Researcher: The target is a DUF2249 domain-containing protein from Betaproteobacteria: MNATTIDRIVVPTVPREQRHATIFARFDALAVGGAFEILNDHDPMPLYFQFDQLRAGQFTWDYLQRGPEEFLVRIGRTRAGAAAGAVENCGDDSTSGCACSGT

The starting binder is a nanobody: QVQLQESGGGLVQAGGSLRLSCTVSGRTFSDGYLGWFRQAAGKGREFVAAMRWSGSSTYHTDSVKGRFTISKDSAKNTMYLQMNSLKPEDTAVYYCAHLEITRGTVTGRATTNWGQGTQVTVSS

Co-folded model of the target and the binder:
């Protein structure tokens, strides 16, 4: 039956311009308590900061292997979106990027 | 526990240069990252550059490559961001951030500490 196998993205095999979208789509598809892994040939630390910016409070990031040649990270989902589904769009007139974070 | 203090912000003309500093106190580190982020008025925080504290690996977002250089002085526990060829769109509050990796029994959990920010304003 459903393996306890964690899905894994081998990042170097994904075209550079698609990496962000691929990884975030996978994260957004996780159930709460779910996780997936990324395997990269260098530390994906910039991606951690993108998660911290775009999915703050919703994720965990655990280094399972930190080089020297392979970096394996497990990304887990701890809740299903911002309070009340992230709809609070930056609150009042906050035009910050929370709902409109096109980056 | 870790405390970050940014300095070096200010007003500068387009085409000019500025050097930001981030001094780390509270604990000397084994491994982790220090980085720079910026937040323009009305926008979300955006990654600018980072480096591994115990090595020489550096990372820059594409829009600053060739113009900004990150470096460190380990003896002073200070990271620098040299910003050259500044443009009005570089105007933002710049934050220093520390990615701390806390070892557990099996894995290293990443968490972030943020400084208070320093304003950089580039006039045209």
């Amino acid at each position: 039956m459903n393996a306890t196998t964690i899905d894994r993205i081998v990042v170097p095999t994904v075209p550079r311009e698609q990496r962000h979208a691929t990884i975030f789509a996978r994260f957004d598809a996780l159930a709460v308590g779910g996780a997936f892994e990324i395997l990269n040939d260098h530390d994906p630390m910039p991606l951690y900061f993108q998660f911290d910016q775009l999915r703050a409070g919703q994720f965990t990031w655990d280094y399972l292997q930190r080089g020297p040649e392979e970096f394996l990270v497990r990304i887990g989902r701890t809740r299903a979106g911002a309070a009340a589904g992230a709809v609070e769009n930056c609150g009042d007139d906050s035009t910050s990027g929370c709902a409109c974070s096109g980056t | 526990q870790v405390q970050l203090q940014e300095s070096g912000g200010g007003l500068v003309q387009a085409g000019g240069s500025l050097r930001l500093s981030c001094t780390v106190s509270g604990r000397t580190f084994s491994d982790g990252y220090l980085g720079w982020f910026r937040q323009a008025a009305g926008k979300g925080r955006e990654f600018v550059a980072a480096m591994r504290w115990s090595g020489s690996s550096t990372y820059h977002t594409d829009s600053v490559k060739g113009r900004f250089t990150i470096s460190k002085d380990s003896a002073k526990n200070t990271m620098y961001l040299q910003m050259n060829s500044l443009k009005p769109e570089d105007t933002a509050v710049y934050y220093c951030a520390h990615l701390e990796i806390t070892r557990g029994t099996v894995t290293g959990r990443a968490t972030t500490n943020w400084g208070q920010g320093t304003q950089v304003t580039v006039s045209s």

Where do they meet, numbering each chain sequentially rather than by an antibody scheme?

Modeller: The target offers a helical patch, with M45, P46, Y48 and F49 beside polar D52 and Q53, and a strand region from T60 to R66. The binder's framework and CDR loops cover the patch, while CDR3 also pairs with the strand through backbone hydrogen bonds. Every effect rests on how a structure prediction rates the interface, so structures and outcomes alike are computed, not measured.

Researcher: With that design as the parent, what does T107V/T111L in CDR3 do?

Modeller: The modelled interaction gets weaker. Both threonines only graze the target, T107 at Y63 and L64, and T111 at Y48. The more hydrophobic variant has no reliable pose, and neither mutation can be singled out.

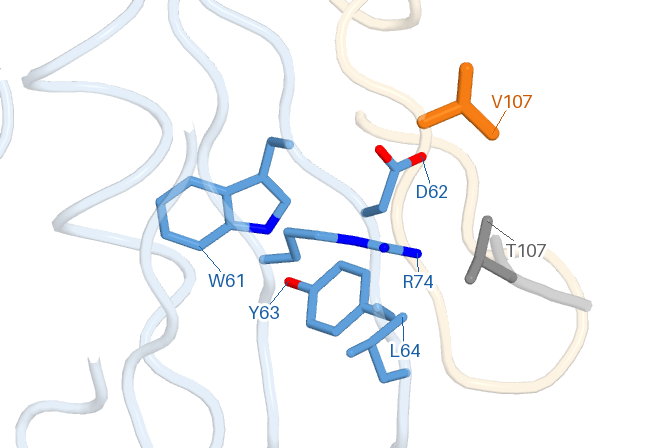
T107V on the parent's pose, with the old side chain gray, the new one orange and target residues, including Y63 and L64, blue. Dashes in these pictures mark polar contacts in a single prediction; the text goes by what most predictions agree on, which may be fewer bonds.

Researcher: And A110M, in the same loop?

Modeller: Predicted binding is about the same, so the parent stays. Methionine keeps alanine's contacts with target Y48 and W61, including the backbone hydrogen bond to W61. It also reaches target Y63 as the pose shifts, with no evident benefit.

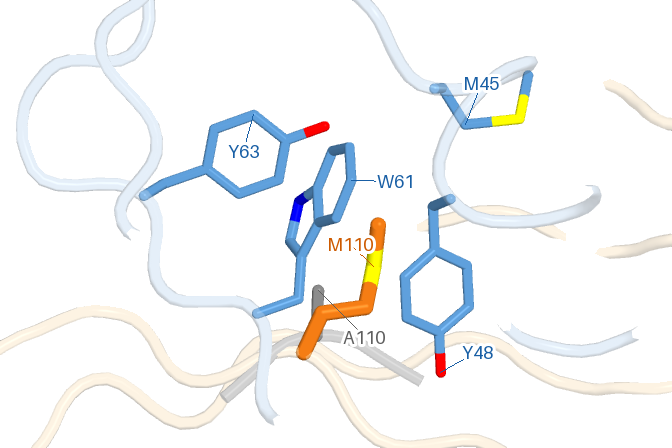
A110M with target M45, Y48, W61 and Y63.

Researcher: What about its neighbour, R109I?

Modeller: This variant is predicted to bind more weakly. Arginine lies against target D62 and forms a salt bridge with it. Isoleucine cannot pair with that charge, a plausible cost, though the variant's placement is uncertain.

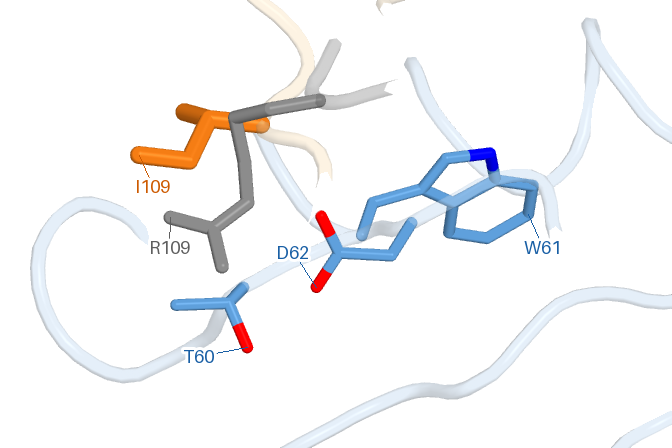
R109I on the parent's pose, with target T60, W61 and D62.

Researcher: How does R52K in CDR2 fare?

Modeller: The modelled interaction is essentially unchanged, and the mutation is not kept. Lysine, like arginine, puts a positive charge near target R66, so any repulsion presumably remains. Elsewhere, binder F47 loses contact with target P46.

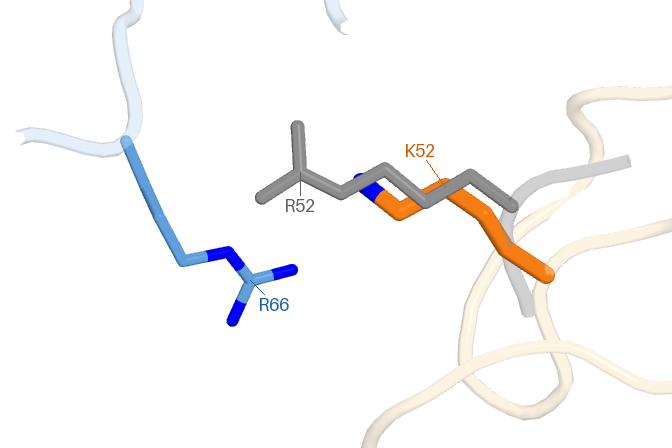
R52K with target R66.

Researcher: What happens with L99I in CDR3?

Modeller: The modelled interaction gets stronger, and this becomes the parent. Leucine rests against target Y48 and F49, and isoleucine adds M45. Branching closer to the backbone may suit this hydrophobic patch. Binder Y33 also gains contact with target R66, and binder A97 with target F49, although binder Y59 leaves target P46.

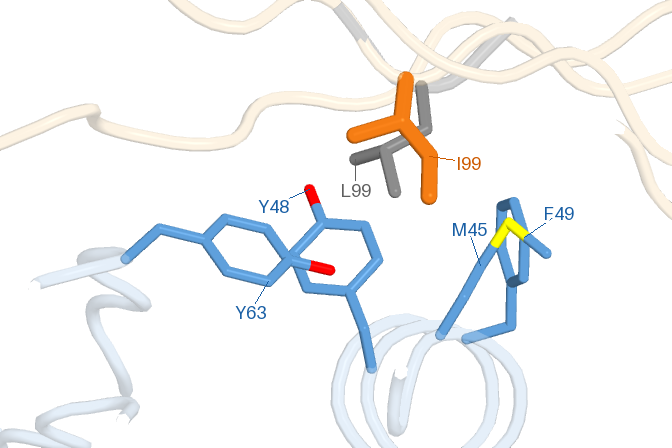
L99I with target M45, Y48, F49 and Y63.

Researcher: And R109K on that parent?

Modeller: Predicted binding is weaker. Arginine touches target T60 and salt-bridges to D62, while the lysine variant has no dependable pose. Positive charge alone seems insufficient, so arginine's reach and flat, hydrogen-bonding guanidinium group may matter.

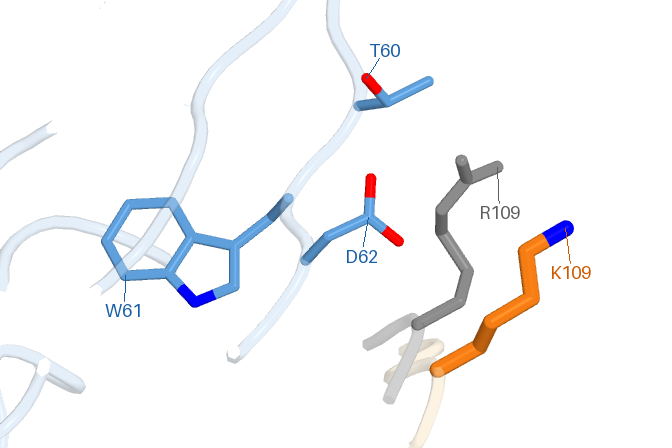
R109K on the parent's pose, with target T60, W61 and D62.

Researcher: What does I99E do?

Modeller: The modelled interaction gets much weaker, and no clear pose emerges. Isoleucine sits among target M45, Y48 and F49, where burying a carboxylate is probably costly.

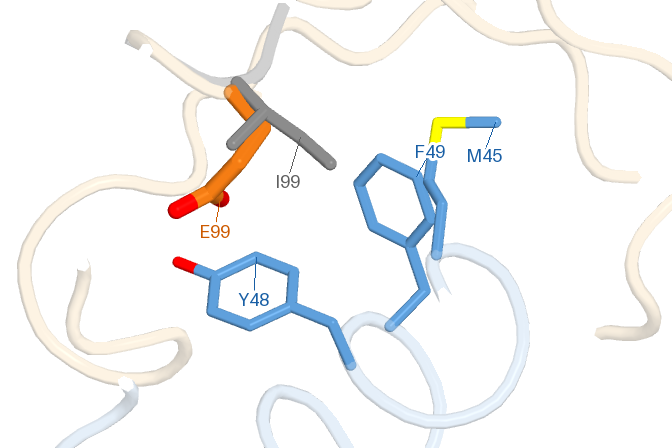
I99E on the parent's pose, with target M45, Y48 and F49.

Researcher: And G108E, further along CDR3?

Modeller: It is predicted to bind much more tightly and becomes the parent. Glutamate keeps glycine's backbone hydrogen bond to target Y63, so its own contacts do not explain the gain. The pose shifts, bringing binder F37 against target D52 and Q53 and giving binder F47 a backbone hydrogen bond with Q53. That framework engagement may outweigh binder Y33's lost contacts with target D43, Y63 and R66.

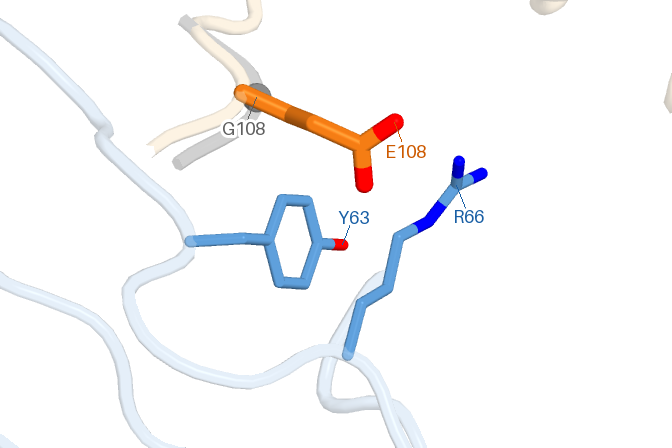
G108E with target Y63 and R66, the old binder laid onto the new pose.

Researcher: How does the I99M trial turn out?

Modeller: Predicted binding is much weaker. Methionine retains target M45, Y48 and F49 and adds Y63, but the binder moves: its F37 leaves target D52, and its F47 loses target F49 and Q53. Shape at position 99 appears to matter more than touching extra residues.

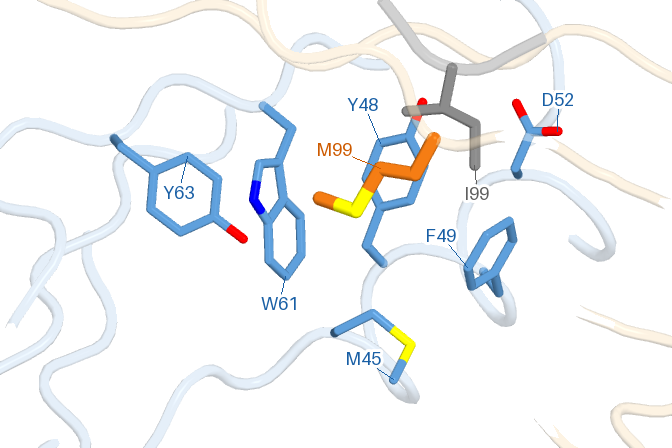
I99M with target M45, Y48, F49 and Y63.

Researcher: What about S56D/I99L?

Modeller: The pair makes the modelled interaction much weaker. Binder position 56, in CDR2, has no stable target contact before or after. Leucine gives up target M45, and in the shifted pose binder F37 loses target D52 and Q53. This fits the earlier preference for isoleucine, though S56D may contribute.

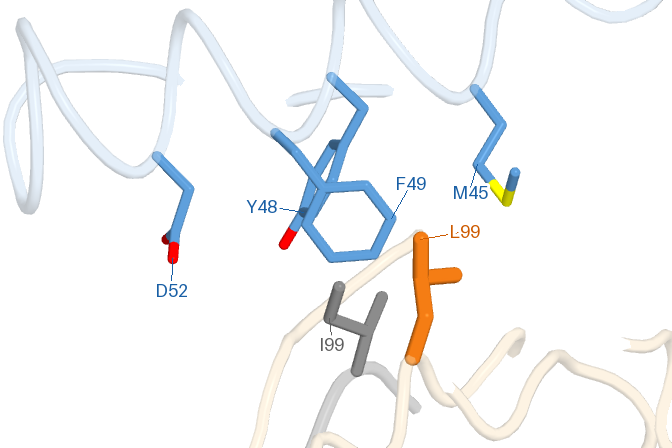
I99L with target M45, Y48, F49 and D52.

Researcher: And I101N in CDR3?

Modeller: It is predicted to bind much more weakly, with no trustworthy pose. Isoleucine leans on target R66. Arginine's hydrocarbon stem offers a packing surface, which polar asparagine may suit poorly.

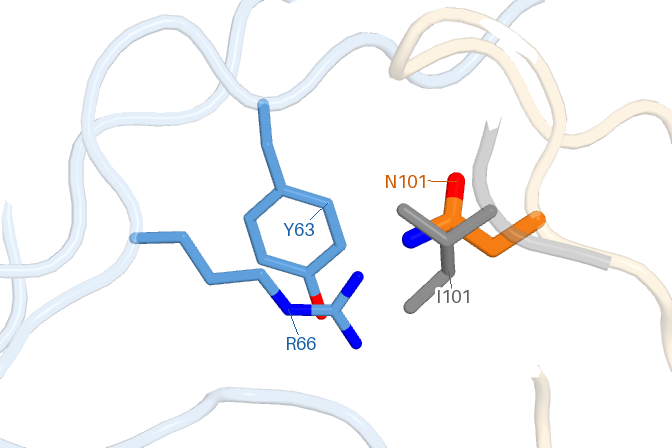
I101N with target Y63 and R66.

Researcher: What comes of T107P/T112L?

Modeller: The modelled interaction gets much weaker. Proline keeps position 107's contact with target L64 and adds D62. Leucine at 112 lies against target Y48, F49 and D52 and keeps the backbone hydrogen bond to Y48, but loses threonine's side-chain hydrogen bonds to Y48 and D52. The pose also moves. The missing hydroxyl, proline's rigidity or both could be responsible.

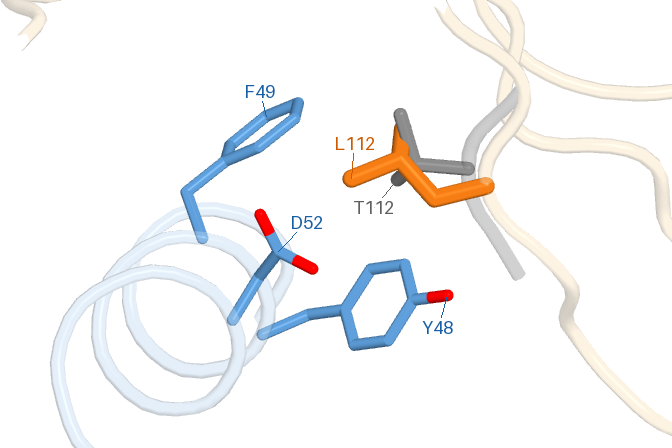
T112L with target Y48, F49 and D52, the old binder laid onto the new pose.

Researcher: What does R109L give?

Modeller: Much weaker predicted binding, with no settled pose. Leucine, like isoleucine, cannot replace arginine's salt bridge to target D62, and hydrophobic bulk apparently does not compensate.

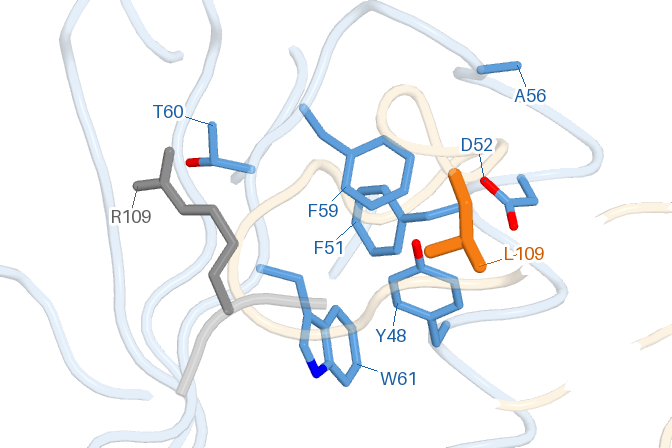
R109L on the parent's pose, with target residues including Y48, D52, T60 and W61.

Researcher: And R109Q?

Modeller: The modelled interaction gets much weaker here too. Glutamine still touches target D62 but loses the salt bridge and the contact with T60. The pose shifts, and binder F37 and F47 lose their hold on target Q53. Together, the substitutions suggest a need for both arginine's charge and its shape.

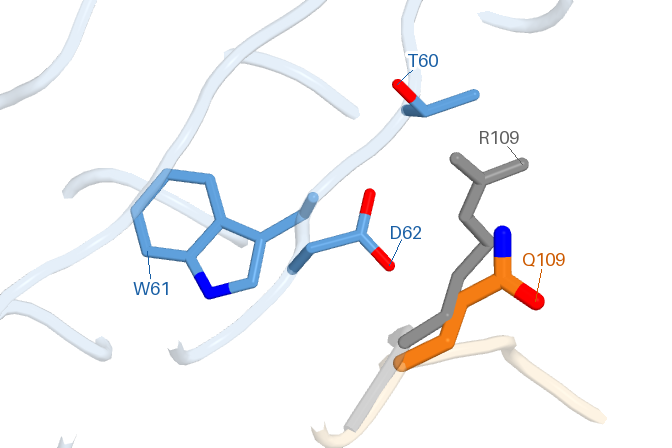
R109Q with target T60, W61 and D62.

Researcher: How about Y33K in CDR1?

Modeller: This variant is predicted to bind much more weakly. Lysine keeps tyrosine's contact with target M45 and adds a salt bridge to D43. As the binder moves, however, its F37, Y59 and I101 lose target Q53, F49 and R66, respectively. The new charge pair seems a poor exchange for the aromatic ring and that packing.

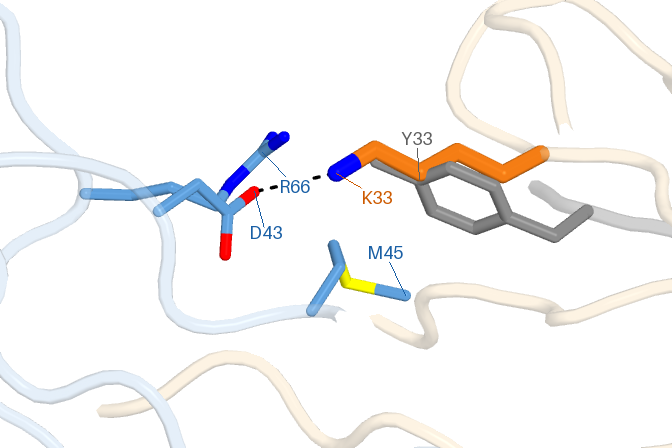
Y33K with target D43, M45 and R66.

Researcher: What happens with V106K/A110L in CDR3?

Modeller: The modelled interaction gets stronger, making this the parent. Leucine preserves alanine's contacts with target Y48 and W61, including the backbone hydrogen bond, and extends to M45 and Y63. Position 106 only brushes the target, at L64 before and at Y63 and L64 after. With a shift in pose, binder Y33 hydrogen-bonds to target R66, while binder I101 and T107 lose target R66 and L64. Fuller hydrophobic packing by leucine is a plausible cause, but the trial does not separate the mutations.

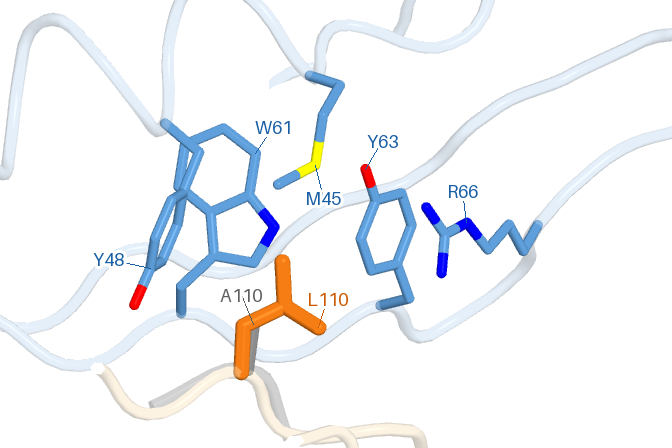
A110L with target M45, Y48, W61 and Y63.

Researcher: And Y59G in CDR2?

Modeller: Predicted binding becomes much weaker. Tyrosine covers target M45, P46 and F49, whereas glycine makes no lasting contact, probably leaving part of that hydrophobic surface exposed.

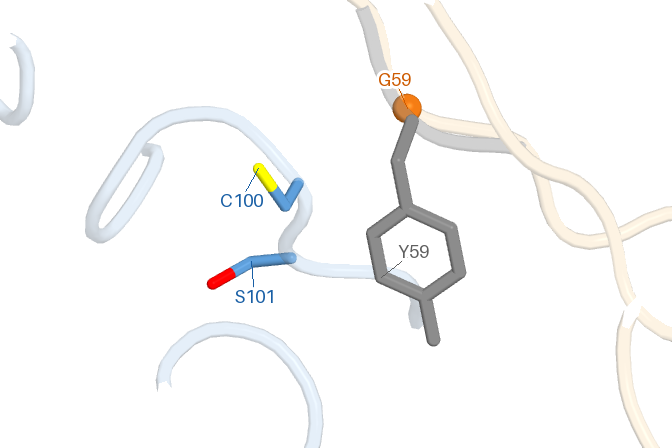
Y59G with target C100 and S101, the old binder laid onto the new pose.

Researcher: What does I99S/L110M do?

Modeller: The modelled interaction gets much weaker. Both positions lose target M45. Serine only skims target Y48 and F49, while methionine retains Y48, W61 and Y63. The altered pose adds salt bridges from binder D31 to target R66 and binder R52 to target D43, which apparently cannot make up for the lost packing. Each mutation's share is unknown.

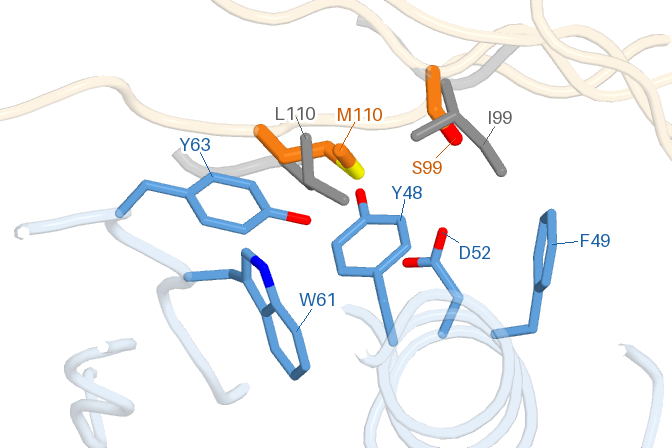
I99S/L110M with target Y48, F49, W61 and Y63, the old binder laid onto the new pose.

Researcher: And Y59S?

Modeller: It is predicted to bind more weakly. Serine just reaches target F49, where tyrosine spans M45, P46 and F49. As with glycine, losing the ring's broad surface is the likely cost.

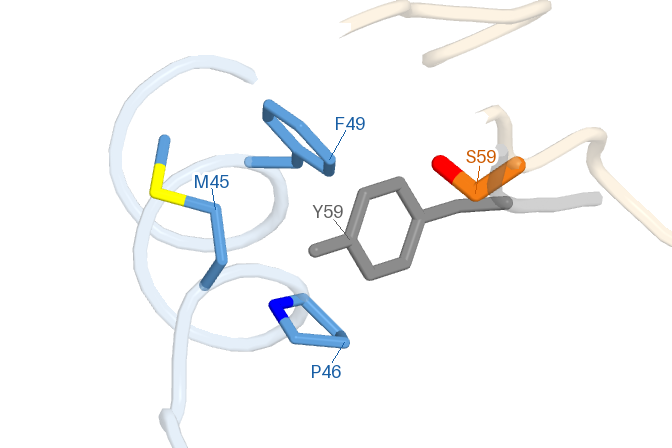
Y59S with target M45, P46 and F49.

Researcher: Which design comes out best overall?

Modeller: The one carrying L99I/V106K/G108E/A110L, predicted to bind much more tightly than the start: QVQLQESGGGLVQAGGSLRLSCTVSGRTFSDGYLGWFRQAAGKGREFVAAMRWSGSSTYHTDSVKGRFTISKDSAKNTMYLQMNSLKPEDTAVYYCAHIEITRGTKTERLTTNWGQGTQVTVSS

Its interface is modelled with confidence, and in it binder E108 also forms a salt bridge with target R66.

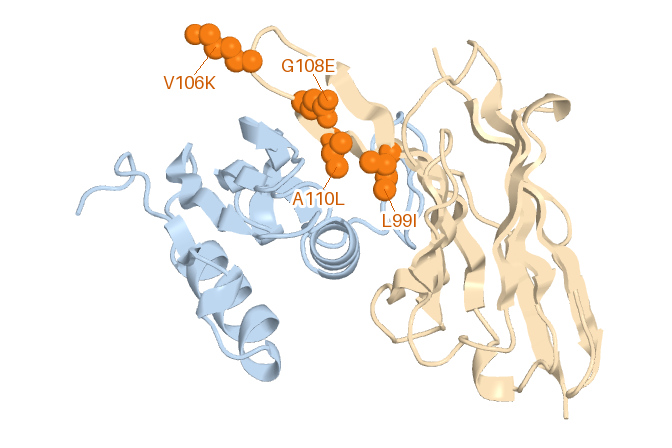
The whole final complex, with the target pale blue, the binder pale orange and side chains that differ from the start as orange spheres.

Researcher: So what does this target want from a binder?

Modeller: The predictions favor well-fitted hydrophobic cover over target M45, P46, Y48 and F49. On the binder, that means tyrosines at 33 and 59, isoleucine at 99 and probably leucine at 110, with framework F37 and F47 extending the cover to target Q53. Along the strand, they favor backbone pairing from binder 108 and 110 to target Y63 and W61, with glutamate at 108 and specifically arginine at 109, facing target D62. They also support keeping binder I101 and, less certainly, T112, whose hydroxyl bonds to target Y48 and D52.

They disfavor glutamate or methionine at binder position 99, small residues at 59, and every replacement tried at 109. Above all, they argue against gaining a salt bridge or an extra contact at the expense of the fit over the helical patch.